The binding site on this PIN domain-containing protein from Paenibacillaceae posed a problem of mixed chemistry. Its largely helical surface set leucine, isoleucine and valine side chains among arginines and polar groups, so a nanobody (VHH) had to cover nonpolar patches while accommodating the charges beside them. All structures were computed, and every gain or loss in binding was a prediction rather than a measurement.

Target sequence: MTRNHSGYLFDSNIVIAILDNDHAAVKLVRQAQEEQRRIFFSTITECEVLSGVKHNQFLIAERLFSPRHMIHVDSAVSRKAASMQSEQRSKGRKIKTPDALIIATASTANLVLVSRDSDMNFVTNEYGMTLLKI

Starting nanobody: QVQLVESGGGLVQAGDSLRLSCAASGLTDSIFALGWFRQAPGREREFVASIFLILNDTYGTDSVKGRFAISRDNAKNTMYLQMNSLKPEDTAVYYCAAKEGATDLDEYDYWGQGTQVTVSS

Predicted starting complex, target first:
Amino acid sequence: MTRNHSGYLFDSNIVIAILDNDHAAVKLVRQAQEEQRRIFFSTITECEVLSGVKHNQFLIAERLFSPRHMIHVDSAVSRKAASMQSEQRSKGRKIKTPDALIIATASTANLVLVSRDSDMNFVTNEYGMTLLKI
Amino acid sequence: QVQLVESGGGLVQAGDSLRLSCAASGLTDSIFALGWFRQAPGREREFVASIFLILNDTYGTDSVKGRFAISRDNAKNTMYLQMNSLKPEDTAVYYCAAKEGATDLDEYDYWGQGTQVTVSS
């Protein structure tokens, strides 16, 4: 048995909740540490969060996005995101490109996607992903 | 209530090593960082090193670069400061501190009573 727990990929709304000291988000981080689960972020999330943080939160946001927690968007992730967008469009669901890239990142890295976005429920049934909503 | 108790200070000679401990109790989920500060006589308290609890990343001030290392024992809620290659200018009272929340990272909220480190030449 190689791993007991998959790591997490936090999307932007989870990172923002952490910075705002949201109880559920902070509790999840503590729980992940106790379970020795790794926490990762997409560079897409980095862009979204850093562009919107308050001035007095910028240093801690930068510390959250240290290189060892970052997953970059490469061509494989981009192609998977494009495939998901195309498939979902044919079913009447429009996925914004940033969201598709984040979903594809979690899928490719076999990570649990953590989000508050109810529009992501389809990923479990259609792509076999694990979604944790808080 | 958050309580921080430092130990491990003492008198050492230049070049020696020393390890400080900070026993932390009452930590809540909203404690984002633990840190070490020091204050030499007649000087302002200054930052030494911290561990960012959210992701267990560590940070240290330039003056201790390569000589001090901060670490944490999760099971005991204890933070350590390993101090190597000590110099007389490291002489100070060393304080453990805890930071609540994600704003104003340089403004720590809870403080220990301190432990004296004296480095003779």

Residues are numbered sequentially along each chain, not by an antibody scheme.

## Round 1: Phe52His

Binder Phe52, in CDR2, lay against target Ile60, Arg63 and Leu64. Histidine here gave a large predicted regression from the running best, then the starting design. The variant could not be placed reliably on the target, perhaps because a smaller, polar ring suited this mostly nonpolar patch poorly.

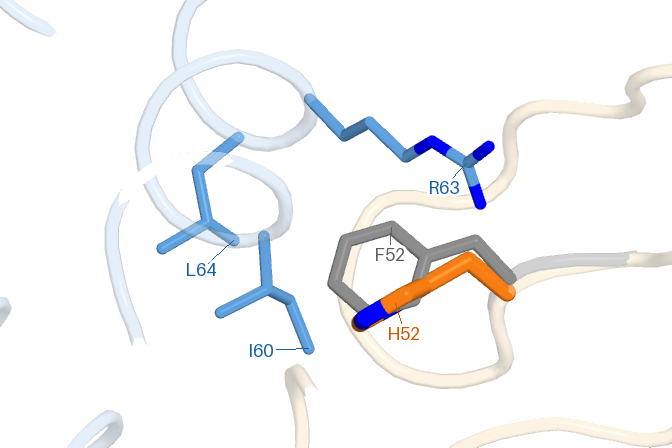
Phe52His overlaid on the earlier design's pose, with the old side chain gray, the new one orange, and target Ile60, Arg63 and Leu64 blue. The close-ups each come from a single predicted structure, whose polar contacts are dashed; some don't hold up in repeat predictions, and the text doesn't count them.

## Round 2: Asp29Tyr

In CDR1, binder Asp29 rested on target Arg30 and formed a backbone hydrogen bond to it. The Asp29Tyr variant was predicted to bind more strongly and became the running best. Tyrosine lay against target Lys27 and Arg30, whose long aliphatic stems plausibly offered a surface for its ring.

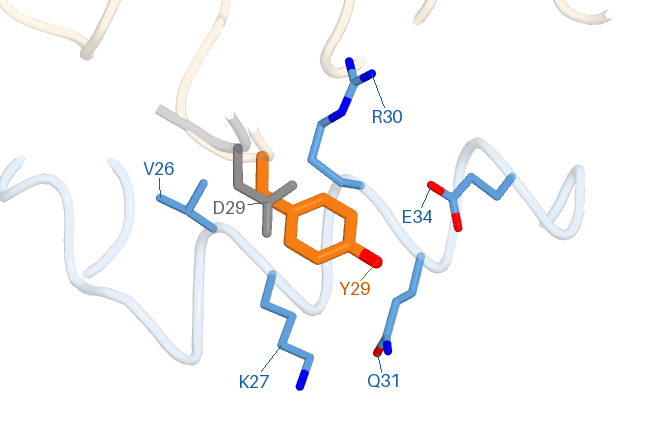
Asp29Tyr with target Val26, Lys27, Arg30, Gln31 and Glu34.

## Round 3: Ala33Phe

Binder Ala33, also in CDR1, had no persistent contact with the target. With phenylalanine, predicted affinity rose above the running best, and the change was kept. The ring reached target Ile60, which binder Phe32 ceased to touch, and binder Ile54 gained contact with target Leu64. The larger side chain probably filled unused nonpolar space.

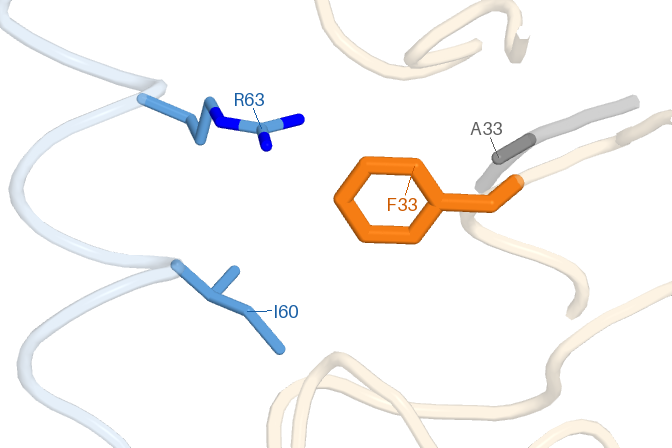
Ala33Phe with target Ile60 and Arg63.

## Round 4: Ile31Lys

Binder Ile31 in CDR1 made a backbone hydrogen bond to target Arg30. Lysine brought a large computed setback relative to the running best. It made no lasting contact, while binder Tyr29 left target Lys27 and binder Phe32 left target Ile18 and Val26. Replacing a branched hydrophobe with a flexible cation may have unsettled the loop.

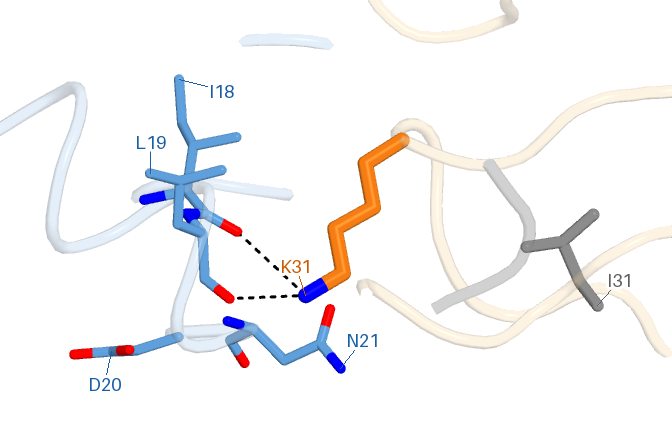
Ile31Lys, with the old binder overlaid on the new pose, near target Ile18, Leu19, Asp20 and Asn21.

## Round 5: Ser30Phe

Binder Ser30 only grazed target Asn21 and Val26. The Ser30Phe variant was about equal to the running best in predicted binding and was not retained. Its ring met target Asn21, His23 and Val26, but losses elsewhere, including binder Leu53's backbone hydrogen bond to target Gln33, may have offset the gain.

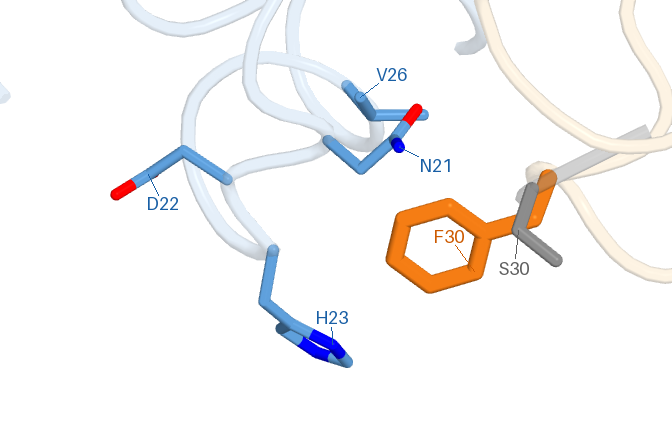
Ser30Phe with target Asn21, Asp22, His23 and Val26.

## Round 6: Phe52Asp

Binder Phe52 still covered target Ile60, Arg63 and Leu64. With aspartate, modelled affinity sank below the running best. The short carboxylate found no stable partner, even with target Arg63 nearby, suggesting that opposite charge could not replace nonpolar packing here.

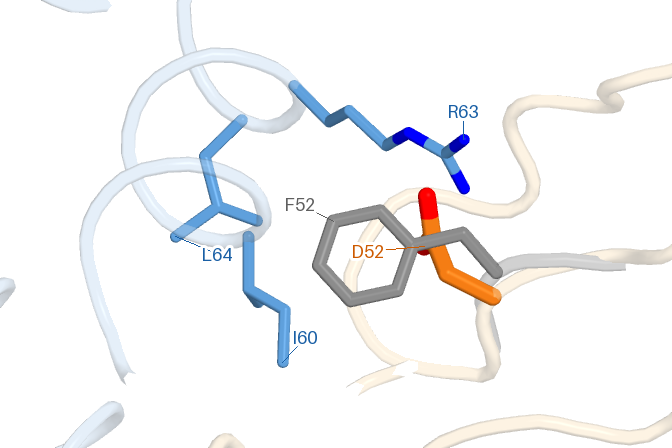
Phe52Asp with target Ile60, Arg63 and Leu64.

## Round 7: Thr103Ile

In CDR3, binder Thr103 sat against target Asn56 and Gln57. Isoleucine produced essentially no predicted change from the running best, so threonine stayed. The contacts persisted, implying that the hydroxyl was dispensable when another β-branched side chain took its place.

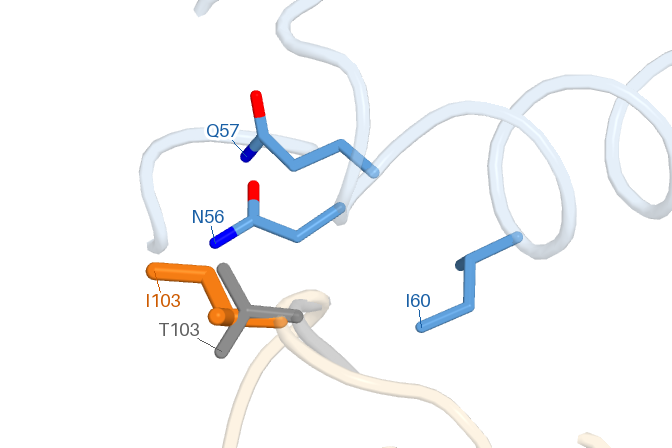
Thr103Ile with target Asn56, Gln57 and Ile60.

## Round 8: Phe52Trp

Tryptophan replaced the binder phenylalanine lying on target Ile60, Arg63 and Leu64. This variant was predicted to be a far weaker binder than the running best. No dependable binding orientation emerged. The indole may have been too bulky, which would mean that aromatic character alone was insufficient.

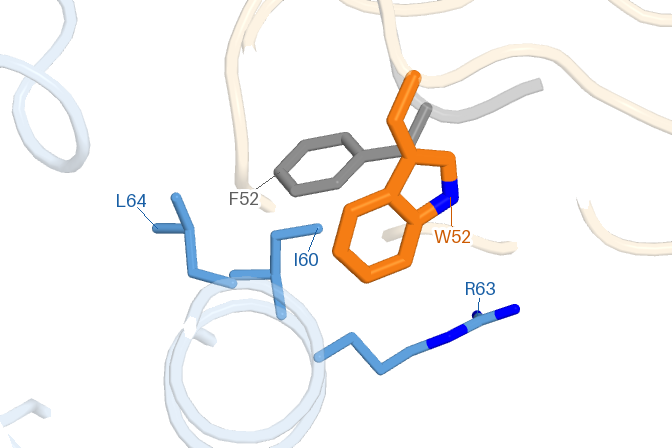
Phe52Trp with target Ile60, Arg63 and Leu64.

## Round 9: Thr103Ser

Serine removed the methyl group from binder Thr103, which contacted target Asn56 and Gln57. Expected affinity fell below the running best. Serine merely brushed target Asn56. Together with the isoleucine result, this suggested that the position needed bulk more than a hydroxyl.

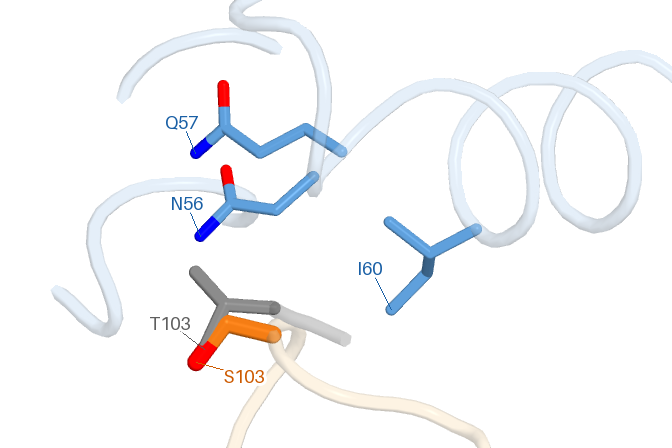
Thr103Ser with target Asn56, Gln57 and Ile60.

## Round 10: Leu55Val

Binder Leu55 in CDR2 touched target Ile39, Phe41, Leu64 and His69, with a backbone hydrogen bond to target Arg68. Valine gave a predicted improvement on the running best and was carried forward. It retained only the Phe41 and His69 contacts, while binder Asp57 settled against target His69 and binder Leu105 regained target Arg63. The shorter side chain may have let its neighbors seat better, although the contacts did not clearly explain the gain.

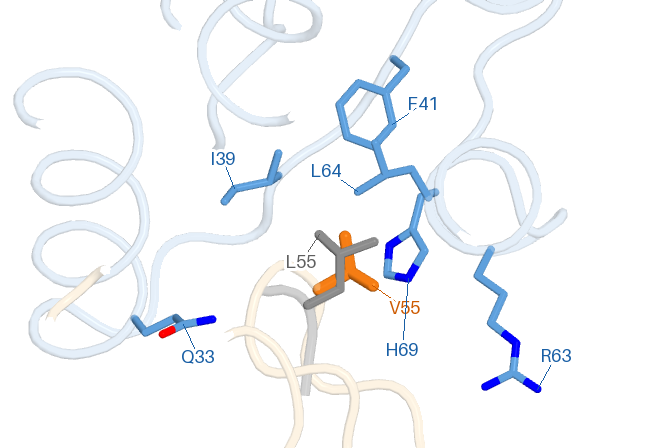
Leu55Val with target Gln33, Ile39, Phe41, Arg63, Leu64 and His69.

## Round 11: Leu105Ile

Binder Leu105 in CDR3 lay across target Leu59, Ile60 and Arg63. The Leu105Ile variant differed little from the running best in computed binding, and leucine remained. Isoleucine met the same residues, so this patch apparently accepted either branching pattern.

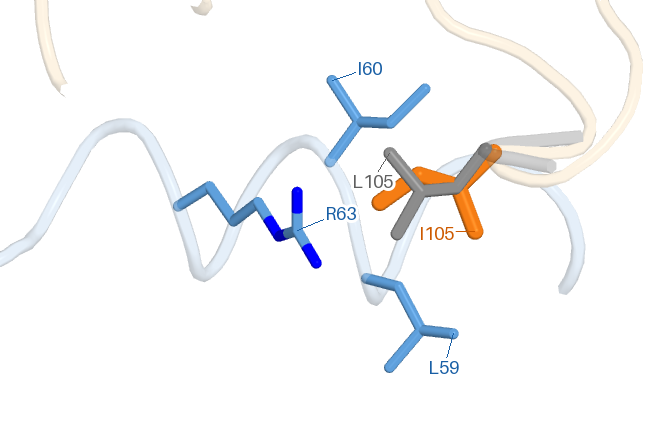
Leu105Ile with target Leu59, Ile60 and Arg63.

## Round 12: Phe52Glu

Glutamate was substituted for binder Phe52, the ring against target Ile60, Arg63 and Leu64. Predicted affinity dropped far below the running best, and the binder's placement became uncertain. Like histidine, aspartate and tryptophan, glutamate presumably lacked phenylalanine's combination of size and nonpolar surface.

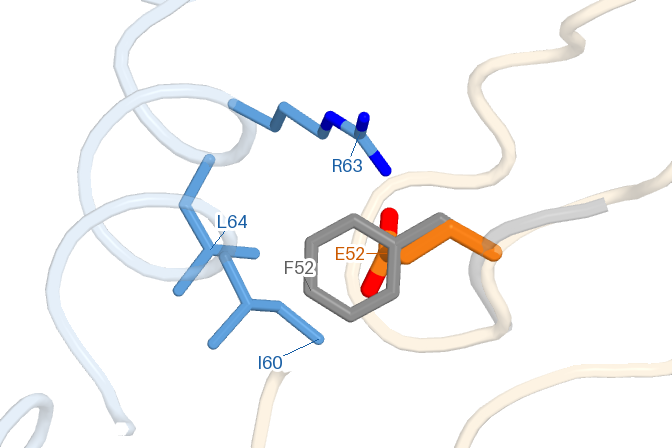
Phe52Glu with target Ile60, Arg63 and Leu64.

## Round 13: Tyr29Asp

By now binder Tyr29 touched target His23, Val26, Lys27 and Arg30, with a backbone hydrogen bond to the arginine. Restoring aspartate gave no appreciable predicted change from the running best, and tyrosine was kept. Aspartate held on to target Arg30 and added a salt bridge, which may have compensated for the lost ring. Tyrosine's earlier advantage thus seemed to depend on the surrounding sequence.

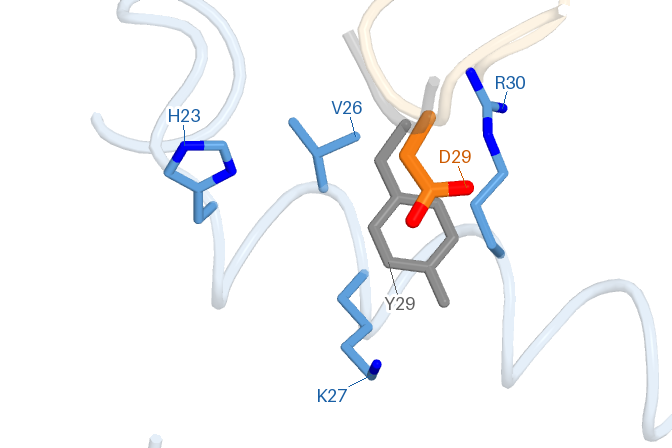
Tyr29Asp with target His23, Val26, Lys27 and Arg30.

## Round 14: Tyr29Gly

Glycine removed the binder side chain that spanned target His23, Val26, Lys27 and Arg30. The variant was modelled as a weaker binder than the running best. Glycine only skimmed target Val26 and Arg30, and binder Ile31 lost its backbone hydrogen bond to that arginine. The position apparently needed a side chain that engaged Arg30, by either packing or charge.

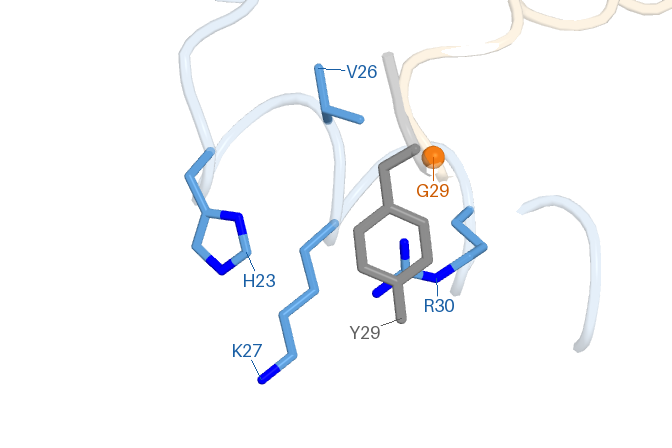
Tyr29Gly with target His23, Val26, Lys27 and Arg30.

## Round 15: Lys99Arg

Binder Lys99 in CDR3 made only marginal contact with target Ile60. With arginine, computed affinity sank well below the running best. Arginine found no consistent target partner, while binder Thr103 left target Asn56 and Gln57, binder Asp104 moved against them, and binder Leu105 left target Leu59. The bulkier guanidinium probably reshaped the loop despite preserving the charge.

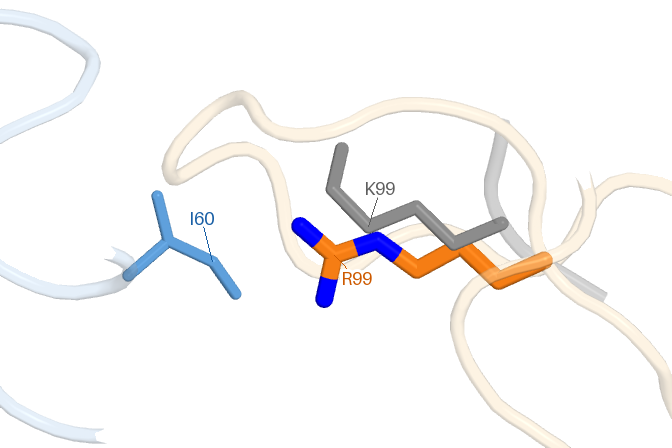
Lys99Arg with target Ile60.

## Round 16: Asp104Gly

Binder Asp104 and target Asn56 shared a hydrogen bond between their backbones. Glycine gave a predicted regression from the running best. That bond survived, but binder Thr103 lost target Gln57. Added flexibility in CDR3 was a possible cause that the contacts could not establish.

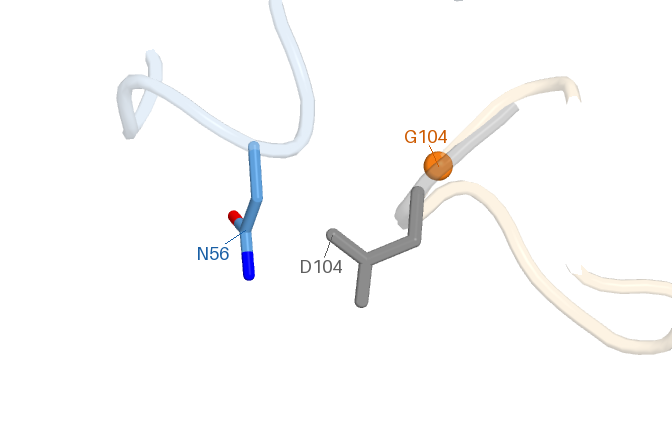
Asp104Gly with target Asn56.

## Round 17: Phe33Tyr

Tyrosine added a hydroxyl to binder Phe33, which rested on target Ile60. The variant was expected to bind more weakly than the running best. Tyrosine hydrogen-bonded to target Arg63 but left Ile60, and binder Leu105 lost both residues. The new polar bond evidently did not repay the lost packing.

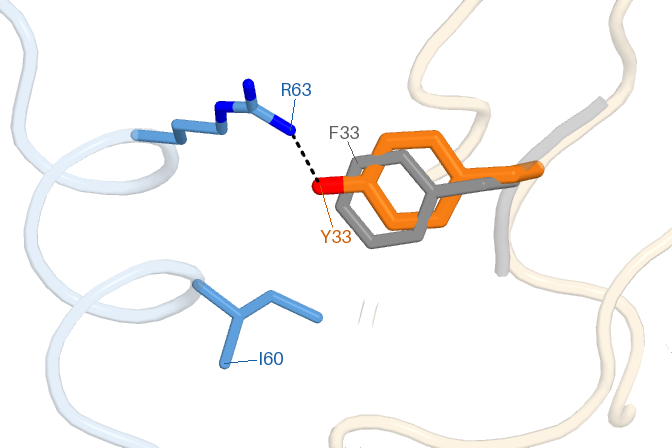
Phe33Tyr with target Ile60 and Arg63.

## Round 18: Asn56Gly

Binder Asn56 in CDR2 formed a backbone hydrogen bond to target Arg68. With glycine, predicted affinity rose above the running best, and the change was adopted. Glycine itself hardly reached target Gln33 and Arg68, and binder Leu53 and Ile54 lost backbone hydrogen bonds to Gln33. In CDR1, however, binder Thr28 gained one to target Arg30, and binder Tyr29 left target Val26 while packing and hydrogen-bonding with target Gln31. Glycine's backbone freedom may have allowed the binder to reseat.

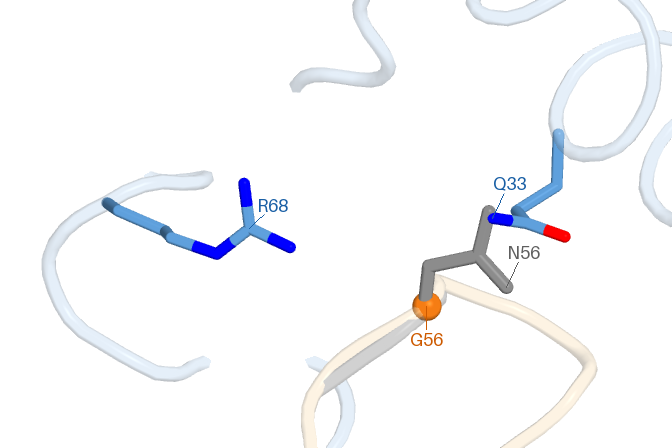
Asn56Gly with target Gln33 and Arg68.

## Final design

The best design overall carried Asp29Tyr + Ala33Phe + Leu55Val + Asn56Gly. It was predicted to bind far better than the starting nanobody, with a confidently modelled interface.

Final nanobody: QVQLVESGGGLVQAGDSLRLSCAASGLTYSIFFLGWFRQAPGREREFVASIFLIVGDTYGTDSVKGRFAISRDNAKNTMYLQMNSLKPEDTAVYYCAAKEGATDLDEYDYWGQGTQVTVSS

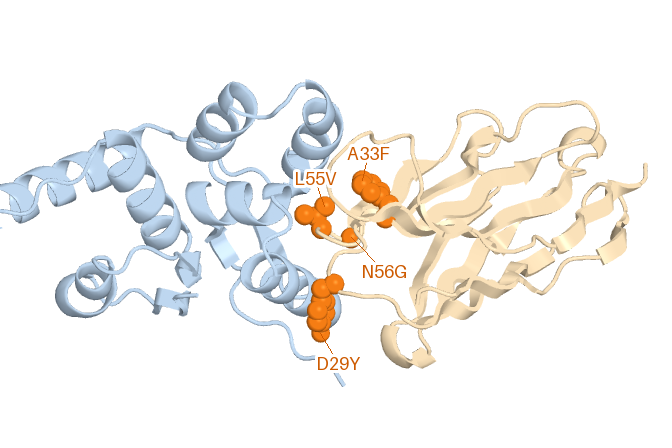
The final complex, with the target pale blue, the binder pale orange, and side chains that differ from the start as orange spheres.

The predictions favored nonpolar coverage of target Leu59, Ile60, Leu64 and the stem of Arg63, supplied by binder Phe33, Phe52 and leucine or isoleucine at 105. Around target Arg30, they favored tyrosine or aspartate at binder position 29 and retention of Ile31. In CDR2 they preferred a compact valine at 55, against target Phe41 and His69, followed by glycine. In CDR3 they favored a β-branched residue at 103, with Lys99 and Asp104 preserved. Binder Phe32 and Ile54 covered target Ile18, and binder Asp57 formed a salt bridge with target Arg68, although none of these positions was varied.

The predictions disfavored polar, charged or larger replacements for binder Phe52, a hydroxyl on Phe33, lysine at 31, arginine at 99, and trimming to glycine at 29 or 104 or to serine at 103. Added contacts were not enough in themselves, and the favored side chains appeared to be those that fitted while leaving the loops well seated.